Side-chain changes in a minibinder against selenocysteine-specific elongation factor

The target is a portion of the selenocysteine-specific elongation factor from Gammaproteobacteria, the protein that delivers selenocysteine tRNA to the ribosome. The site is a largely helical surface, bordered by short strands and loops, where arginines and lysines lie among a few hydrophobic and acidic residues.

Target sequence: MWDKVDALLGDEPWWVRDLAKETGEEEQAMRQLLRSAAQQGLVTAILKDRYYRNDRLQTFADLIRELDQTHGATNAADFRDRLGVGRKLAIQILEYFDKTGFTRRRGNDHLLRDKALFTPSR

Starting binder, 88 residues: SSPKEELVRLLLEAVRTDDDKEEDRLIDKIVEIAKKHPDEAAEVLEKLITGTISIYDAVKLAKKMPKEVAARMKNLADEYPELAEALQ

All structures and binding changes here are computed, not measured, and reflect how a structure prediction rates each variant's interface.

At the start, the end of the binder's helix 1, the following loop and helix 2 gather around target K88. Helix 4 meets target R87, I91 and E95, the loop before it touches target K48, and helix 6 reaches target R105. Mutations are always in the binder, and each candidate is compared with its parent, the best design up to that point.

1. D18E, in the loop after helix 1, is predicted to be tolerated, with essentially no change. D18 only grazes target K88, while the longer glutamate forms a salt bridge with target R50. The new charge pair brings no evident benefit, so the starting design remains the parent.

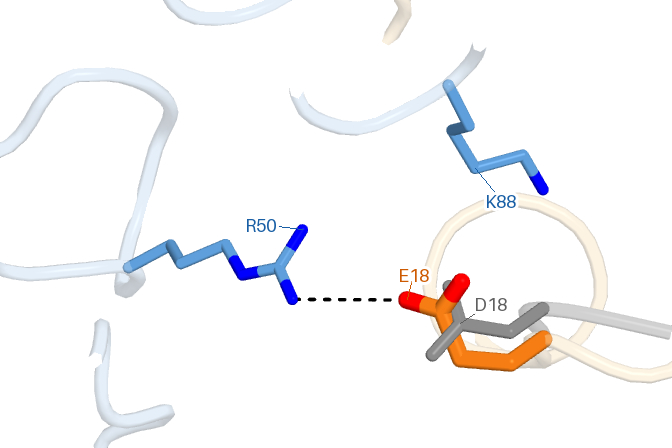
D18E near target R50 and K88, with the old side chain in gray, the new one in orange and target residues in blue. Each close-up shows one of several predicted models, with close polar atoms joined by dashes; the text counts only contacts that most of the models share.

2. D18W together with E23D, in helix 2, gives a large predicted loss. In the parent, D18 contributes little contact, but E23 forms a salt bridge with target K88. The candidate cannot be placed reliably on the target, so its contacts are unknown. Aspartate may be too short to reach the lysine, or tryptophan too bulky for the loop. Neither is kept.

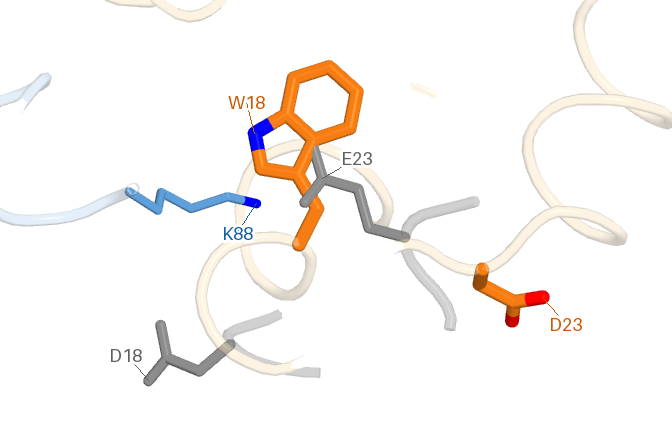
D18W and E23D beside target K88, with the candidate overlaid on the parent's pose.

3. G51E and S54P, both in the loop before helix 4, make a better predicted binder. Position 51 keeps its backbone-to-backbone hydrogen bond with target K48. Where S54 only brushed target E95, proline rests against target L47, and binder T52 now packs against target K48. Removing a glycine and adding a proline both restrict a backbone, so a stiffer loop with some hydrophobic contact is a plausible explanation, though their shares cannot be separated. Both carry forward.

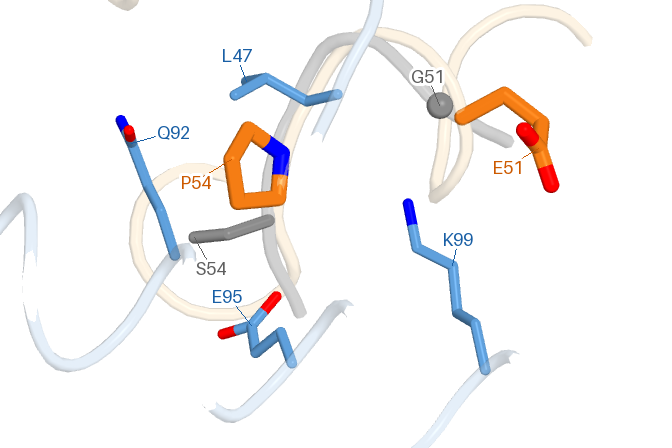
G51E and S54P with target L47, Q92, E95 and K99.

4. With V15R in helix 1 and E23F, predicted affinity falls sharply. The parent holds target K88 through both the V15 backbone and the E23 carboxylate, whereas the candidate has no dependable binding pose. Phenylalanine cannot form the salt bridge, and arginine adds positive charge near a lysine, so either could be responsible. The parent stays.

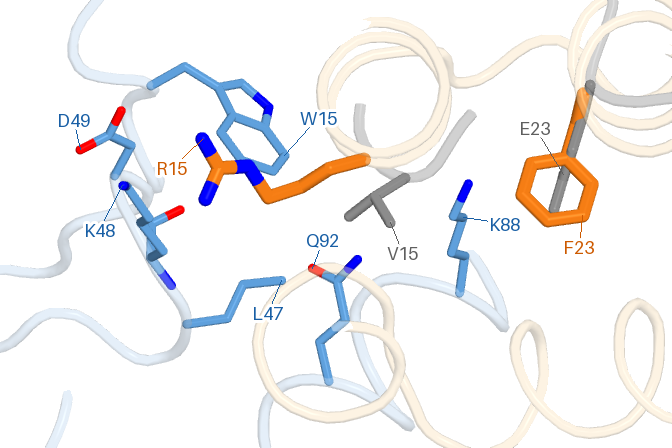
V15R and E23F superimposed on the parent's pose, near target W15, L47, K48, K88 and Q92.

5. Y56D in helix 4 and E82D in helix 6 produce a large predicted gain. Aspartate 56 keeps the tyrosine's packing against target I91 and its backbone hydrogen bond to target E95, and adds a salt bridge to target R87. Position 82 exchanges a marginal contact with target R105 for a place near the like-charged target D98, which hardly looks helpful. The salt bridge is therefore the likelier cause, although neither mutation is tested alone. This candidate becomes the parent.

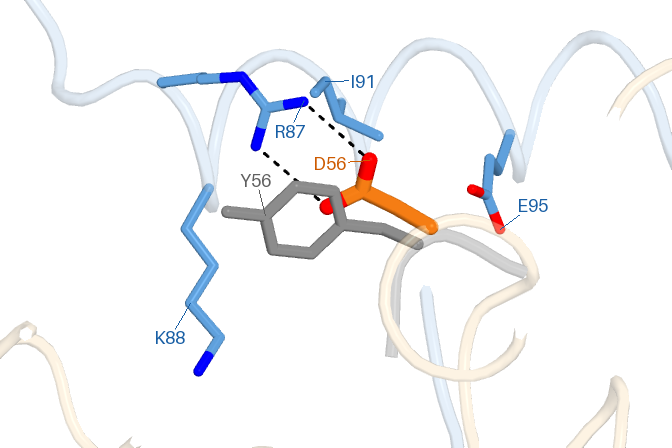
Y56D among target R87, K88, I91 and E95.

6. The predicted effect of V15S with R16E, at the end of helix 1, is strongly negative. R16 lies against target W15 and R17, so reversing its charge might seem useful, but glutamate retains only the W15 contact. The backbone hydrogen bond from position 15 moves from target K88 to Q92. Binder E13 also loses its salt bridge to target R17, and binder T17 and T50 lose backbone hydrogen bonds to target K88 and K99, respectively. These scattered losses suggest that the binder sits differently. Both mutations are dropped.

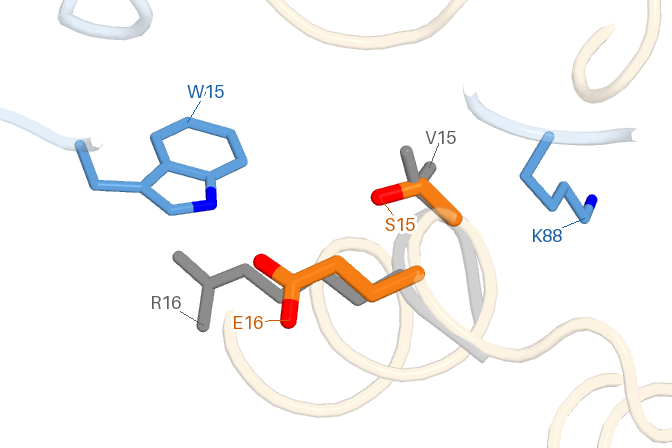
V15S and R16E near target W15 and K88, with the parent overlaid on the candidate's pose.

7. D18E, now on a parent carrying E51, P54, D56 and D82, is predicted to be advantageous. Aspartate scarcely reaches target K88, but glutamate lies against target G86 and K88 and hydrogen bonds to the backbone of target R87, K88 and L89. Those residues begin a helix, where exposed backbone NH groups are natural partners for a carboxylate. Binder E23 also gains a salt bridge to target R87. The binder's V15 backbone switches from target K88 to Q92, while its T17 and E85 lose hydrogen bonds to target K88 and G107. The same mutation was neutral in candidate 1, so the intervening changes probably position the loop to use the extra reach. E18 joins the parent.

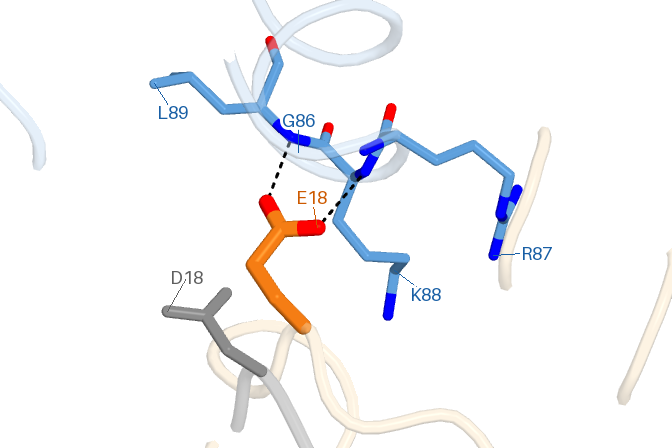
D18E with target G86, R87, K88 and L89.

8. V15L combined with E51D makes a much poorer predicted binder. Leucine preserves the backbone hydrogen bond to target Q92. Aspartate 51 loses the backbone pairing with target K48 and only skims target L47, K48 and K99, although binder T52 gains packing against K48. The lost hydrogen bond may explain the result, but a cost from the larger leucine cannot be excluded. The parent is unchanged.

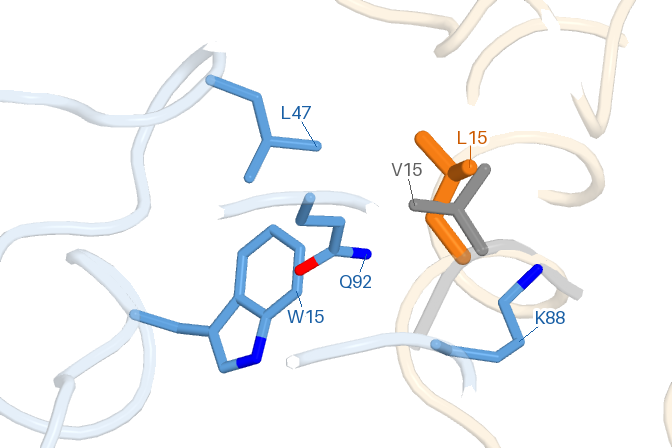
V15L surrounded by target W15, L47, K88 and Q92.

9. E18Q and E23Q are predicted to be severely damaging together. In the parent, E18 caps the target helix and E23 pairs with target R87 and K88. No trustworthy pose emerges for the candidate. Glutamine is nearly the same size as glutamate but neutral, which suggests that charge matters at one or both positions. Both glutamates stay.

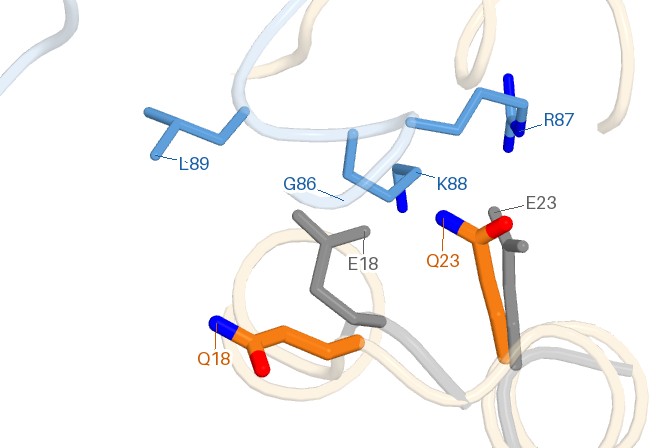
E18Q and E23Q placed on the parent's pose, beside target G86, R87, K88 and L89.

10. D57L, a single mutation in helix 4, causes a large predicted loss. D57 forms a salt bridge with target K88, whereas leucine finds no lasting contact. The effect spreads: binder E18 loses its contacts with target G86 and the R87 backbone, and the binder's V15 and T17 backbones return to target K88. V15 also leaves target Q92 and packs against W15. D57 thus appears to help hold the arrangement that E18 needs, and it is retained.

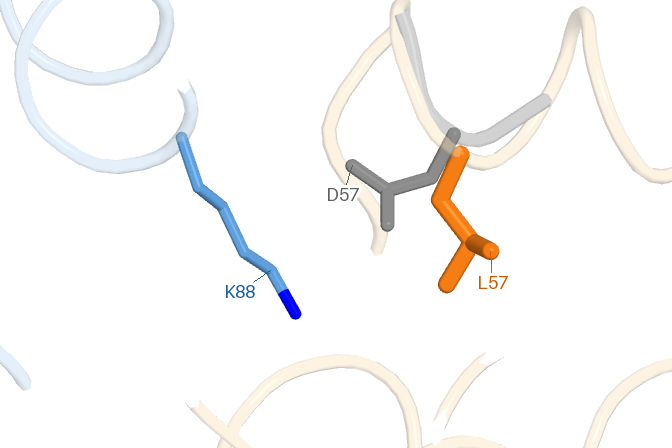
D57L next to target K88.

11. R16F with E51R sends predicted affinity steeply down. The parent's R16 lies against target W15 and R17, and its E51 pairs with the backbone of target K48. The candidate's placement is too uncertain to show what replaces these contacts. Arginine may be repelled near target K48, or a rigid ring may fit poorly at position 16. Neither is carried forward.

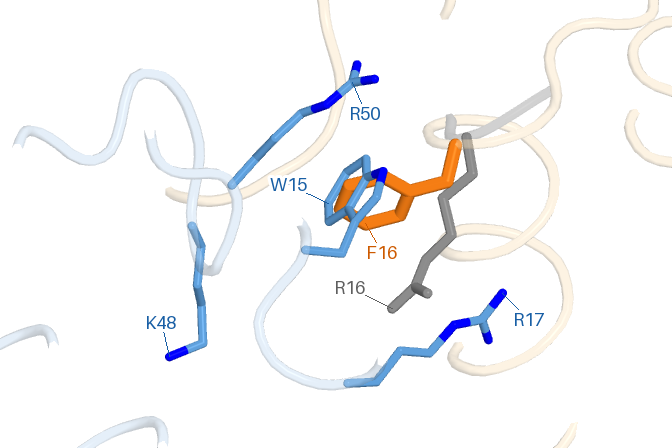
R16F overlaid on the parent's pose, with target W15, R17, K48 and R50.

12. For I55V plus D57G, both in helix 4, the predicted effect is strongly negative. Valine keeps isoleucine's packing and backbone hydrogen bond with target E95, but glycine gives up the salt bridge to target K88. Much as in candidate 10, binder E18 leaves target G86 and the R87 backbone, this time pairing with target R50. The resemblance points to position 57, where glycine may also weaken the helix. The parent stands.

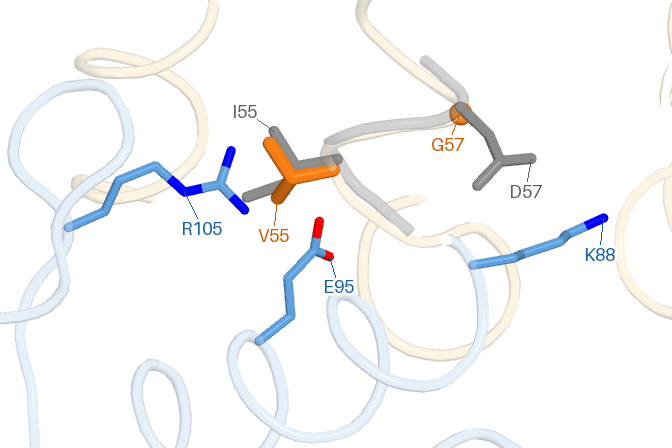
I55V and D57G with target K88, E95 and R105.

13. D57E and E85D, the latter in helix 6, yield a far poorer predicted binder. Glutamate 57 still forms the salt bridge to target K88, and position 85 loses only faint contacts with target R105, R106 and G107. Yet binder E18 again loses target G86 and the R87 backbone, and binder V15 shifts from target Q92 to K88. Length as well as charge may matter at position 57, though E85D could contribute. Both are discarded.

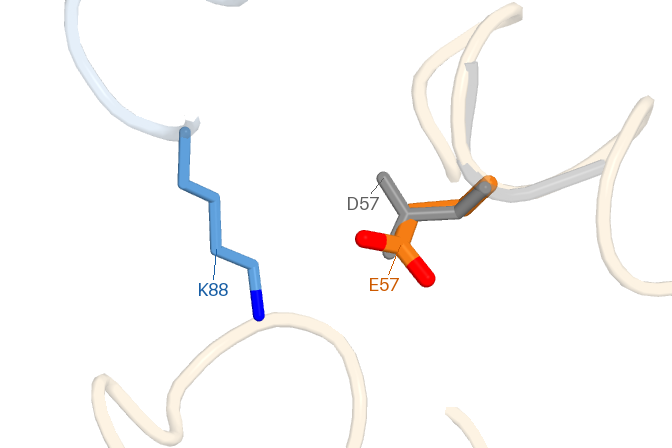
D57E beside target K88.

14. E51G and P54S, which restore the starting loop, bring a large predicted loss. Glycine keeps the backbone hydrogen bond with target K48, but serine makes only glancing contact with target L47 and E95, in place of proline's packing on L47. Binder E18 moves from target G86 and R87 toward R50, and binder V15 loses its bond to target Q92. This agrees with candidate 3 and suggests that the loop helps align other parts of the interface. E51 and P54 remain.

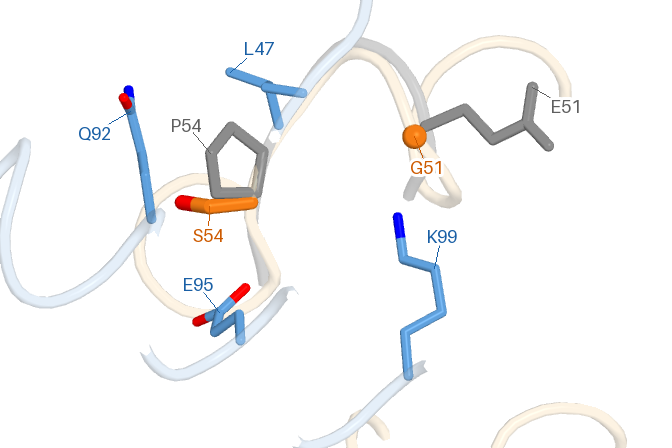
E51G and P54S with target L47, Q92, E95 and K99.

15. R16D paired with E23Q is predicted to be highly damaging. The parent's R16 packs against target W15 and R17, and its E23 bridges target R87 and K88. The candidate has no reliable pose to compare. A short aspartate probably offers less packing surface, and glutamine cannot form salt bridges, so both are suspects and neither is kept.

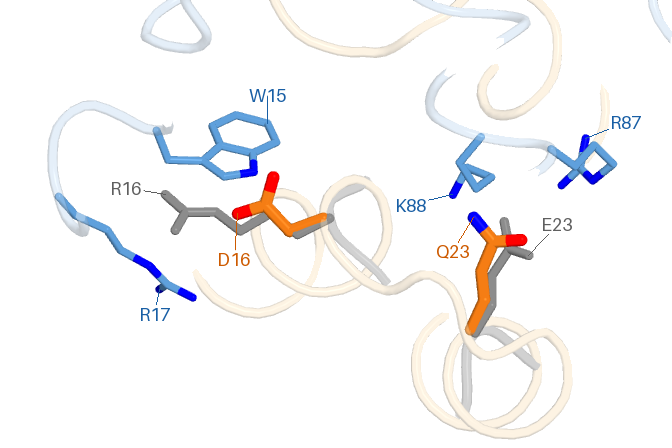
R16D and E23Q superimposed on the parent's pose, near target W15, R17, R87 and K88.

16. With V15W and P54E, predicted affinity falls a long way. In the parent, the V15 backbone bonds to target Q92 and P54 rests on target L47. The candidate's binding geometry is unresolved, so any reason is tentative: tryptophan may crowd the interface, and glutamate lacks proline's rigidity and nonpolar ring. The parent is retained.

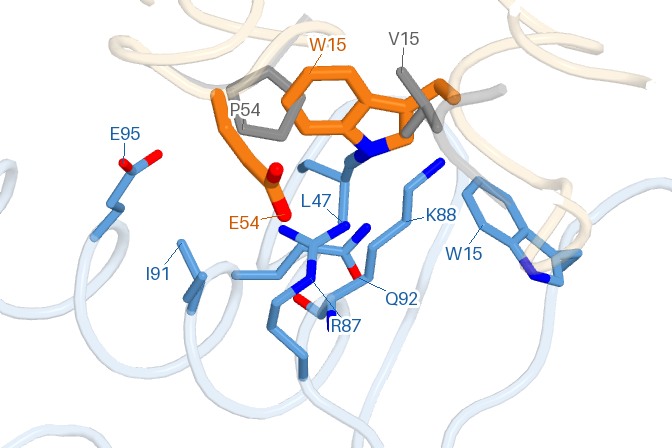
V15W and P54E laid over the parent's pose, with target residues including W15, L47, K88, Q92 and E95.

The best design is candidate 7, which carries D18E, G51E, S54P, Y56D and E82D. It is a far better predicted binder than the start, and its interface is modelled with confidence.

Final sequence: SSPKEELVRLLLEAVRTEDDKEEDRLIDKIVEIAKKHPDEAAEVLEKLITETIPIDDAVKLAKKMPKEVAARMKNLADEYPDLAEALQ

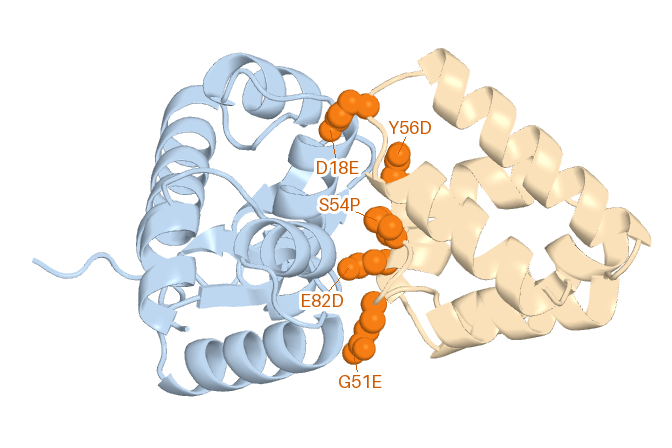
The whole final complex, with the target in pale blue, the binder in pale orange and side chains that differ from the start as orange spheres.

Against this target, the predictions favor well-placed carboxylates around target R87 and K88. On the binder, that means glutamate at 18 to cap the target helix, glutamate at 23 to pair with both basic residues, aspartate at 56 for R87 and aspartate at 57 for K88. Positions 18 and 57 have the most direct evidence, since each is mutated alone, and the benefit of E18 appears only with the other retained mutations in place.

Around that charged center, the favored binder has E51 and P54 in the loop along target L47 and K48, I55 against target E95, a compact valine at 15, and R16 lying on target W15 and R17 despite the like charge. Support for these comes from paired mutations, so the individual preferences are less certain, and the contacts show no clear benefit from D82.

The predictions argue against neutralizing or removing the central acids, returning the loop to glycine and serine, or putting bulky residues at 15 or 18. Even swaps between aspartate and glutamate deserve caution: those at binder positions 23, 51 and 57 each appear in a candidate with a large predicted loss.